Student: The target is bacterial large ribosomal subunit protein uL22: METTIIQRYIHTSPRKLRLVADMVRMSTPDKALEILKFTRNYASTDLKKAVESAIASGKQKGMEKINFKSVEINEGPRLKRMRAGSRGRGKPYKRRMSHIKIVLTDGKEGK

The starting minibinder is: SDPLFREMARLLRRLRRTLRENASLFSEKEMDIIKLIGHKILMRFLDAESEEEMRRAVRQRREAVNGVERLNIEPFYHILQ

This is the structural model for those sequences.
């Protein structure tokens, strides 16, 4: 069985999240949470919440011995289309948005 | 992308490969310590307020990875303190 969690529009840069994800993938999801709880950094907090949601989803499906299948960080939409089409409504703050996709598996190919 | 971010990512991938290839040579406790050291160094990098602090964290990571490749993490236990 597999479960997938997607969290969109995270206000943390993709490059920071990718580094944290690379560190997290070295561990099982449960050990990854233990590592992440010692962190005050916003990027680690965002990833911790995503991992927590993924584990909860897997448990609700009855998955056991859950492992990471993938942790992907994608860039959110760029705002260049807003500059090219219109002006005057621009957001006064900068945004670095990411999407977090986590796939967990129990190693079973059940139907 | 920033050269320092790329170097940190490269060192992390190198650490992961080394731990996978030599997993039987470290105890579970040693593996946990190596991962905690790695996490602490990464947080120093991400929380750095200057490029010099970022470079220092990259050097610490490189030294930690070199140590793990030589199966010796004793000199870097002070990073956890």
């Amino acid at each position: 069985m597999e479960t997938t969690i997607i969290q969109r529009y995270i206000h943390t840069s993709p490059r920071k999240l990718r580094l944290v994800a690379d560190m997290v993938r070295m561990s099982t999801p449960d050990k990854a949470l233990e590592i992440l709880k010692f962190t005050r950094n916003y990027a680690s907090t965002d990833l911790k919440k995503a991992v927590e949601s993924a584990i909860a989803s897997g448990k609700q499906k009855g998955m056991e011995k859950i492992n990471f299948k993938s942790v992907e960080i994608n860039e959110g939409p760029r705002l260049k289309r807003m500059r090219a089409g219109s002006r005057g409504r621009g957001k006064p703050y900068k945004r670095r948005m990411s999407h977090i996709k986590i796939v967990l598996t129990d190693g079973k190919e059940g139907k | 992308s920033d050269p320092l971010f790329r170097e940190m990512a490269r060192l992390l991938r190198r650490l992961r490969r080394t731990l996978r290839e030599n997993a039987s040579l470290f105890s579970e406790k040693e593996m946990d310590i190596i991962k905690l050291i790695g996490h602490k160094i990464l947080m120093r990098f991400l929380d750095a307020e200057s490029e010099e602090e970022m470079r220092r964290a990259v050097r610490q990571r490189r030294e930690a990875v070199n140590g793990v490749e030589r199966l010796n993490i004793e000199p870097f236990y002070h990073i956890l303190q």

Where do they meet?

Tutor: The binder's first two helices cover a mostly helical site. Target Leu19, Val20, Met23, Met26 and Ile35 supply nonpolar surface, alongside polar Arg15, Lys16, Asp22, Lys31, Thr39 and Asn41. All structures and binding changes here are computed, not measured.

Student: Is p.Phe5Tyr in the binder an upgrade?

Tutor: No, more of a predicted sidegrade. Either ring, on helix 1, rests against target Arg15, Lys16 and Leu19, and the added hydroxyl brings no evident benefit. The starting sequence remains the working design.

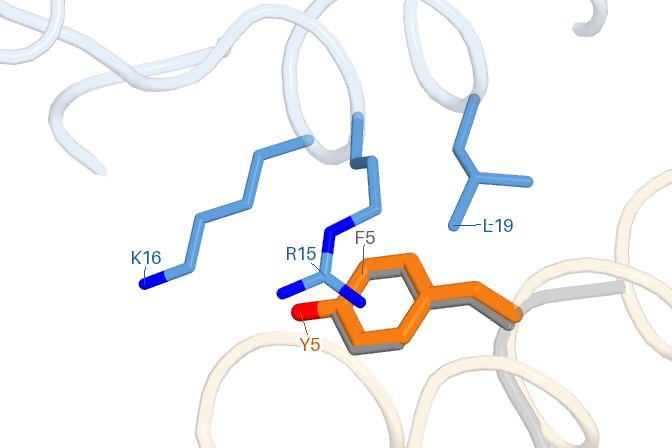
Binder p.Phe5Tyr is shown with the old side chain gray, the new one orange, and target Arg15, Lys16 and Leu19 blue. Each close-up shows one of several predicted models, with close polar atoms joined by dashes; the text counts only contacts that most of the models share.

Student: Is the p.Asp2Thr variant a weaker or stronger partner for the target?

Tutor: Apparently neither, by prediction. Binder Asp2 only grazes target Arg15, whereas threonine hydrogen-bonds to it. Such a bond may merely replace one with water. Asp2 stays.

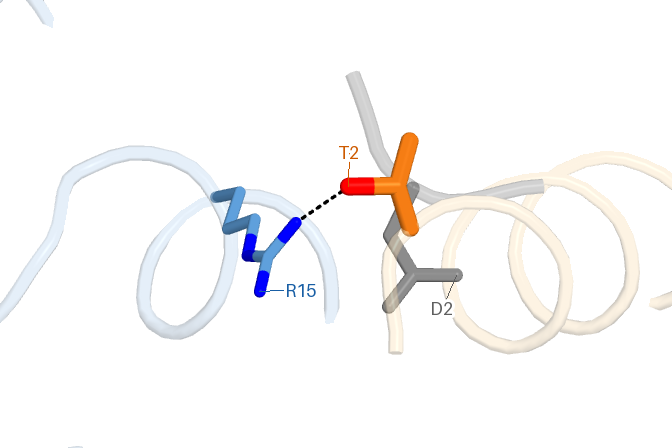
Binder p.Asp2Thr is shown with target Arg15.

Student: Classify the effect of p.Asp2Glu + p.Leu46Gln on binding as increased, decreased, or unchanged.

Tutor: Decreased, in the model. Leu46, on binder helix 2, lies against target Lys16 and Asn41, and the variant cannot be placed reliably. Making that leucine polar could cost packing, but the edits aren't separated. Neither is kept.

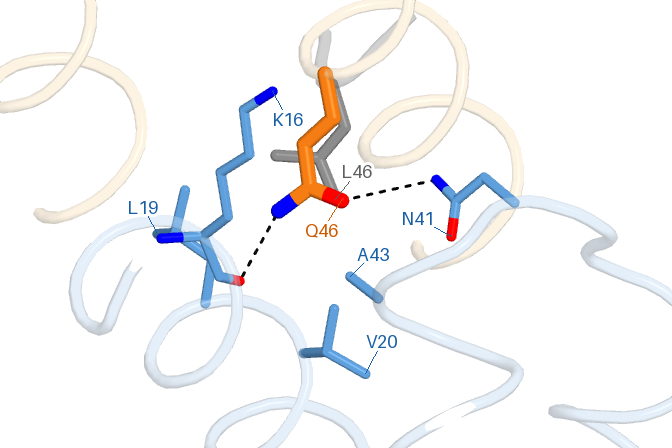
Binder p.Leu46Gln is shown with target Lys16, Leu19, Val20 and Asn41.

Student: Tell me if p.Ala9Met compromises binding.

Tutor: Yes, predicted binding is compromised. Ala9, on binder helix 1, just brushes target Leu19 and Asp22. Methionine may be too bulky there, though no dependable structure confirms it. Ala9 stays.

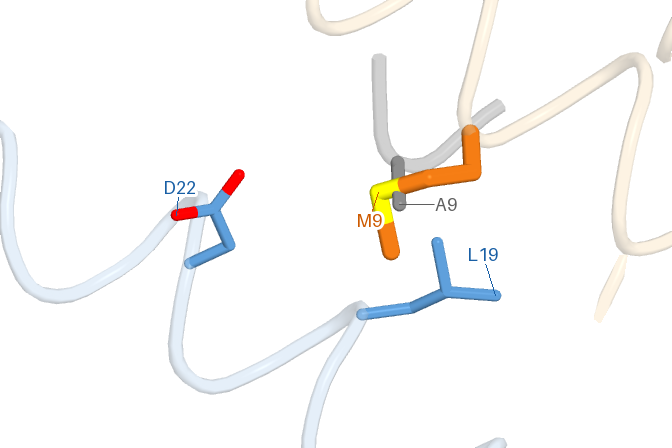
Binder p.Ala9Met is shown with target Leu19 and Asp22.

Student: Say we engineer p.Leu15Phe + p.Leu42Lys into the binder. Gain, loss, or no real change?

Tutor: A large predicted loss, so both are dropped. Binder Leu15 meets target Met26, while Leu42 nestles among target Leu19, Val20 and Met23. The new arrangement is uncertain. Burying a charge in that greasy patch is a plausible cause, but the larger phenylalanine may contribute.

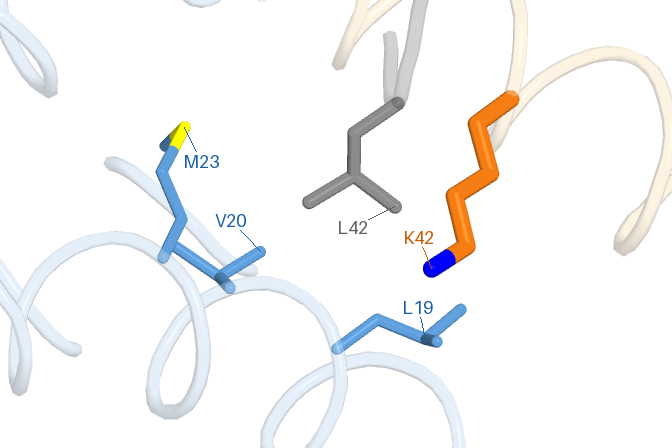
Binder p.Leu42Lys is shown with target Leu19, Val20 and Met23.

Student: Is p.Lys35Leu an upgrade?

Tutor: Yes, a large predicted upgrade. Lys35, on binder helix 2, touches target Met26 and hydrogen-bonds to its backbone. Leucine gives up that bond and sits against target Met26 and Ser27, while binder Leu12 picks up target Met23. Leucine probably covers this surface without the cost of stripping water from a charge. This becomes the working design.

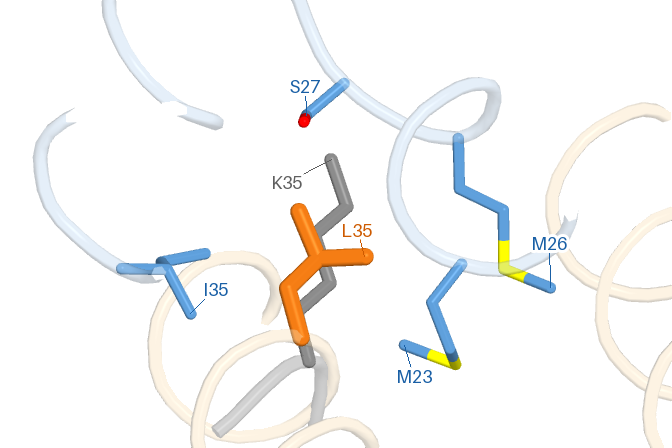
Binder p.Lys35Leu is shown with target Met23, Met26, Ser27 and Ile35.

Student: Is the p.Leu46Glu variant a weaker or stronger partner?

Tutor: Much weaker, it appears from the prediction, so Leu46 stays. Glutamate might seem a match for target Lys16, yet no trustworthy complex emerges. Lysine also has a long hydrocarbon stem, and leucine may be better suited to lying along it.

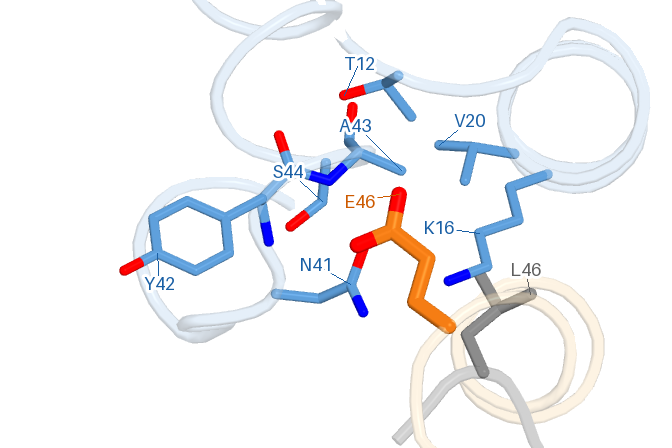
Binder p.Leu46Glu is overlaid on the working design's pose, with target Lys16, Val20, Asn41 and Ser44.

Student: Classify binding after p.Leu36Gln + p.Leu46Gly: increased, decreased, or unchanged?

Tutor: Sharply decreased, by prediction, and neither is kept. Binder Leu36 hardly reaches target Ile35, whereas glycine at 46 removes a side chain that meets target Lys16 and Asn41. That makes glycine the likelier cause, but the edits come together and the variant's placement is unresolved.

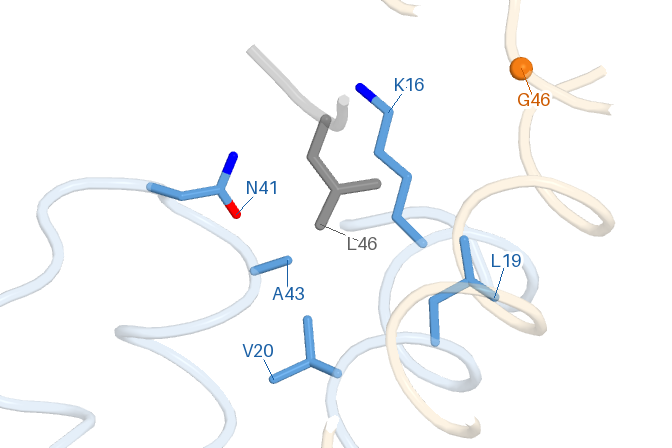
Binder p.Leu46Gly is overlaid on the working design's pose, with target Lys16, Leu19, Val20 and Asn41.

Student: Tell me if p.Met43Gly + p.Leu46Phe compromises binding.

Tutor: Yes, modelled binding is badly compromised. Binder Met43 contacts target Thr39 and Asn41, one helical turn from Leu46. Without a credible new structure, I can only infer that glycine sacrifices packing and helix stability, or that phenylalanine fits poorly. Both are discarded.

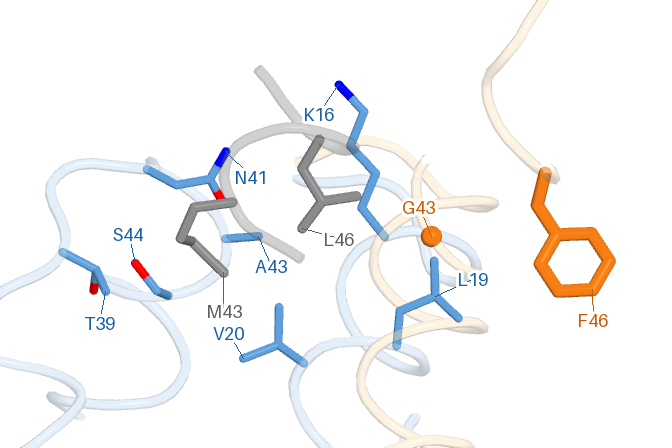
Binder p.Met43Gly + p.Leu46Phe is overlaid on the working design's pose, with target Lys16, Thr39 and Asn41.

Student: Say we introduce p.Asp2Gly + p.Leu46Asn. Gain, loss, or no real change?

Tutor: A large computed loss. In the working design, Asp2 now forms a salt bridge with target Arg15, which glycine forfeits. Binder Asn46 makes backbone hydrogen bonds with target Lys16 but loses the contact with target Asn41. The new bonds apparently cannot offset the combined losses, and neither edit is kept.

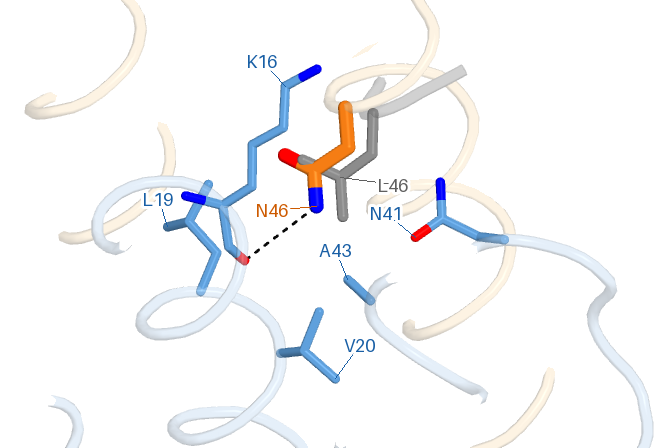
Binder p.Leu46Asn is shown with target Lys16, Leu19, Val20 and Asn41.

Student: Is p.Arg16Asn + p.Leu35Lys an upgrade?

Tutor: No, a steep predicted downgrade. On binder helix 1, Asn16 still touches target Met26 and removes a positive charge near target Arg25. Binder Lys35 regains its bond to the Met26 backbone but loses target Ser27. Undoing the earlier leucine gain probably explains much of this, though asparagine's share is unknown. Both are dropped.

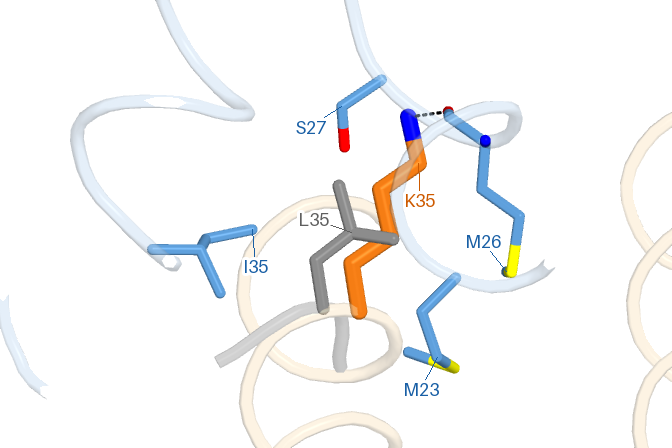
Binder p.Leu35Lys is shown with target Met23, Met26, Ser27 and Ile35.

Student: With Leu35 in place, is the p.Phe5Tyr variant a weaker or stronger partner?

Tutor: Apparently neither, in the model. Tyrosine again matches phenylalanine's contacts with target Arg15, Lys16 and Leu19, suggesting that the ring is what counts. The working design is unchanged.

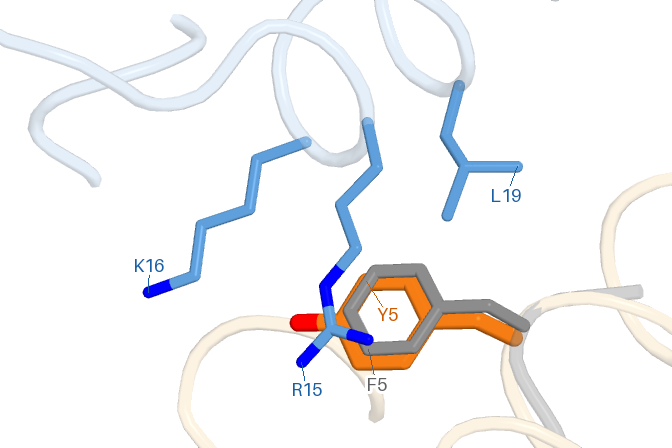
Binder p.Phe5Tyr is shown with target Arg15, Lys16 and Leu19.

Student: Classify the effect of p.Ala9Leu on binding as increased, decreased, or unchanged.

Tutor: Greatly decreased, by prediction. Leucine now presses against target Leu19 and Asp22, and binder Arg13 gains a salt bridge with that aspartate, so the contacts don't explain the loss. Since methionine also fares poorly, bulk here may crowd the interface or shield Asp22 from water. Ala9 stays.

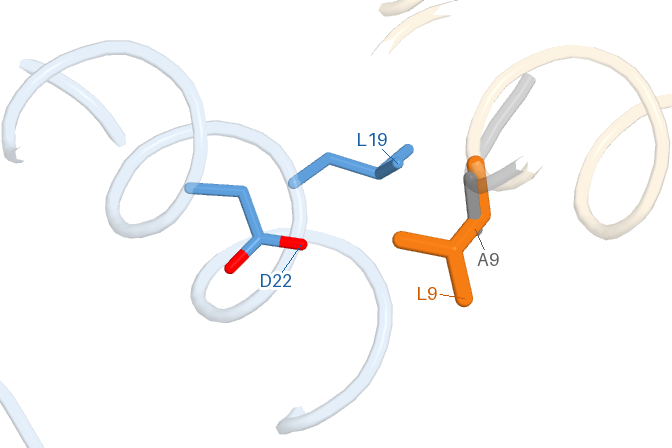
Binder p.Ala9Leu is shown with target Leu19 and Asp22.

Student: Tell me if p.Phe5Tyr + p.Arg16Gly compromises binding.

Tutor: It doesn't; it is predicted to strengthen it. Binder Tyr5 keeps the same neighbours. Gly16 nearly loses touch with target Met26 but removes the charge beside target Arg25. Tyrosine alone changes little, which points to glycine, by itself or in combination. Relief of repulsion is a reasonable inference, if Lys35 masks any similar benefit in the Asn16 variant. Both edits enter the working design.

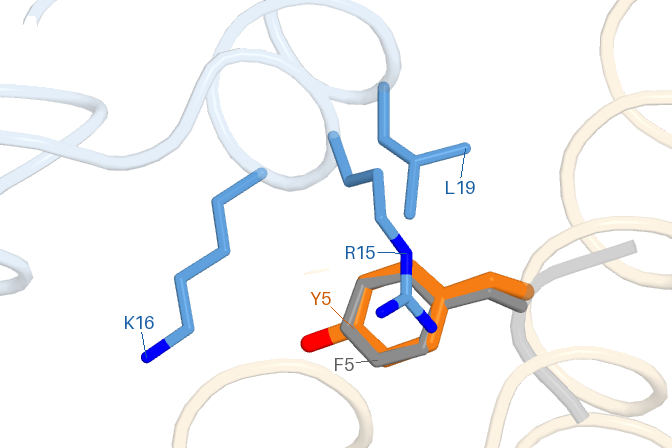
Binder p.Phe5Tyr is shown with target Arg15, Lys16 and Leu19.

Student: Say we engineer in p.Gln60Leu + p.Asn72Arg. Gain, loss, or no real change?

Tutor: A predicted gain, and both are carried forward. Binder position 60 is on helix 3 and 72 is in a loop, and neither holds a consistent target contact before or after. Binder Asp32 adds packing against target Lys31, but the contacts offer no direct explanation. An effect on the binder's own fold is possible.

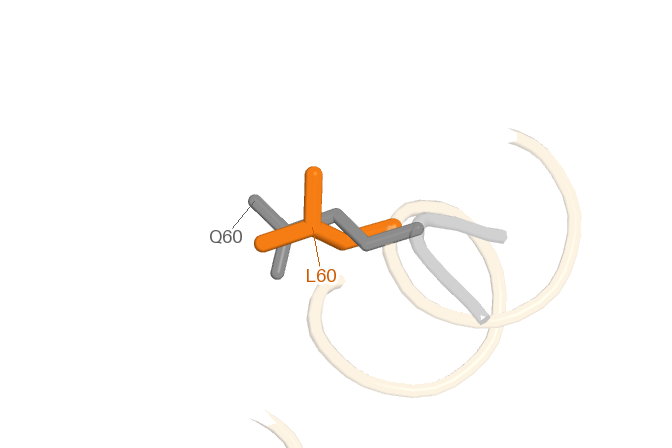
Binder p.Gln60Leu is shown, with no target residue near enough to draw.

Student: Is p.Leu35Tyr + p.Leu42Ala an upgrade?

Tutor: No, a major predicted downgrade. Binder Tyr35 touches target Met26 and Ser27 and bonds to the Met26 backbone. Ala42, however, loses target Val20 and scarcely reaches Leu19 and Met23, while binder Tyr5 and Leu12 also lose target Leu19. That suggests a hollowed-out interface, though tyrosine may share the blame. Neither is kept.

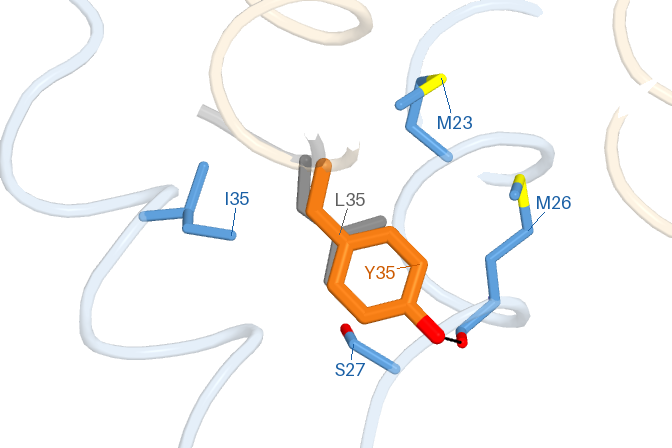
Binder p.Leu35Tyr is shown with target Met23, Met26, Ser27 and Ile35.

Student: Which design is best overall?

Tutor: The one carrying p.Phe5Tyr + p.Arg16Gly + p.Lys35Leu + p.Gln60Leu + p.Asn72Arg. It is predicted to bind far better than the start, with a confidently modelled interface. Its sequence is: SDPLYREMARLLRRLGRTLRENASLFSEKEMDIILLIGHKILMRFLDAESEEEMRRAVRLRREAVNGVERLRIEPFYHILQ

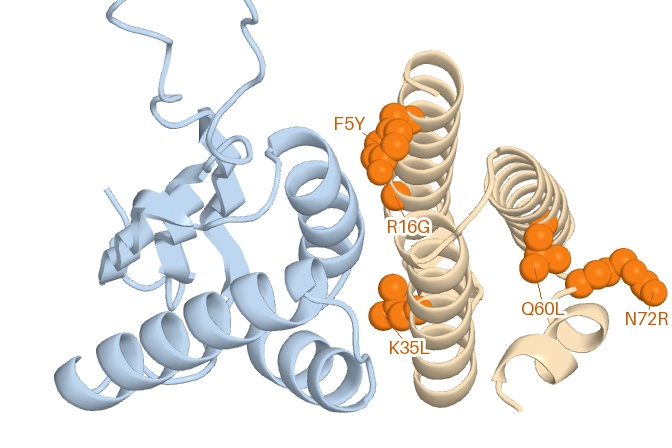
The final complex shows the target pale blue, the binder pale orange, and side chains that differ from the start as orange spheres.

Student: What does this target want from a binder?

Tutor: The predictions favor a nonpolar centre. Binder Leu42 covers target Leu19, Val20 and Met23, with binder Met8, Leu12, Phe45 and either aromatic ring at 5 also gathered around Leu19. Binder Leu15 and Leu35 cover target Met26, and leucine over lysine at 35 is the clearest single gain. Binder His39 meets target Met23 and Ile35, while binder Met43 and Leu46 extend the packing to target Asn41.

Polar partners complete the modelled site: binder Asp2, Asp32 and Asp47 pair with target Arg15, Lys31 and Asn41, respectively.

On the binder, the predictions favor keeping position 9 small, retaining leucine at 42 and 46, and probably avoiding positive charge at 16. Every variant replacing either leucine fares worse, though only glutamate at 46 is tried alone. They give no support to trading that nonpolar packing for extra hydrogen bonds or a hoped-for salt bridge.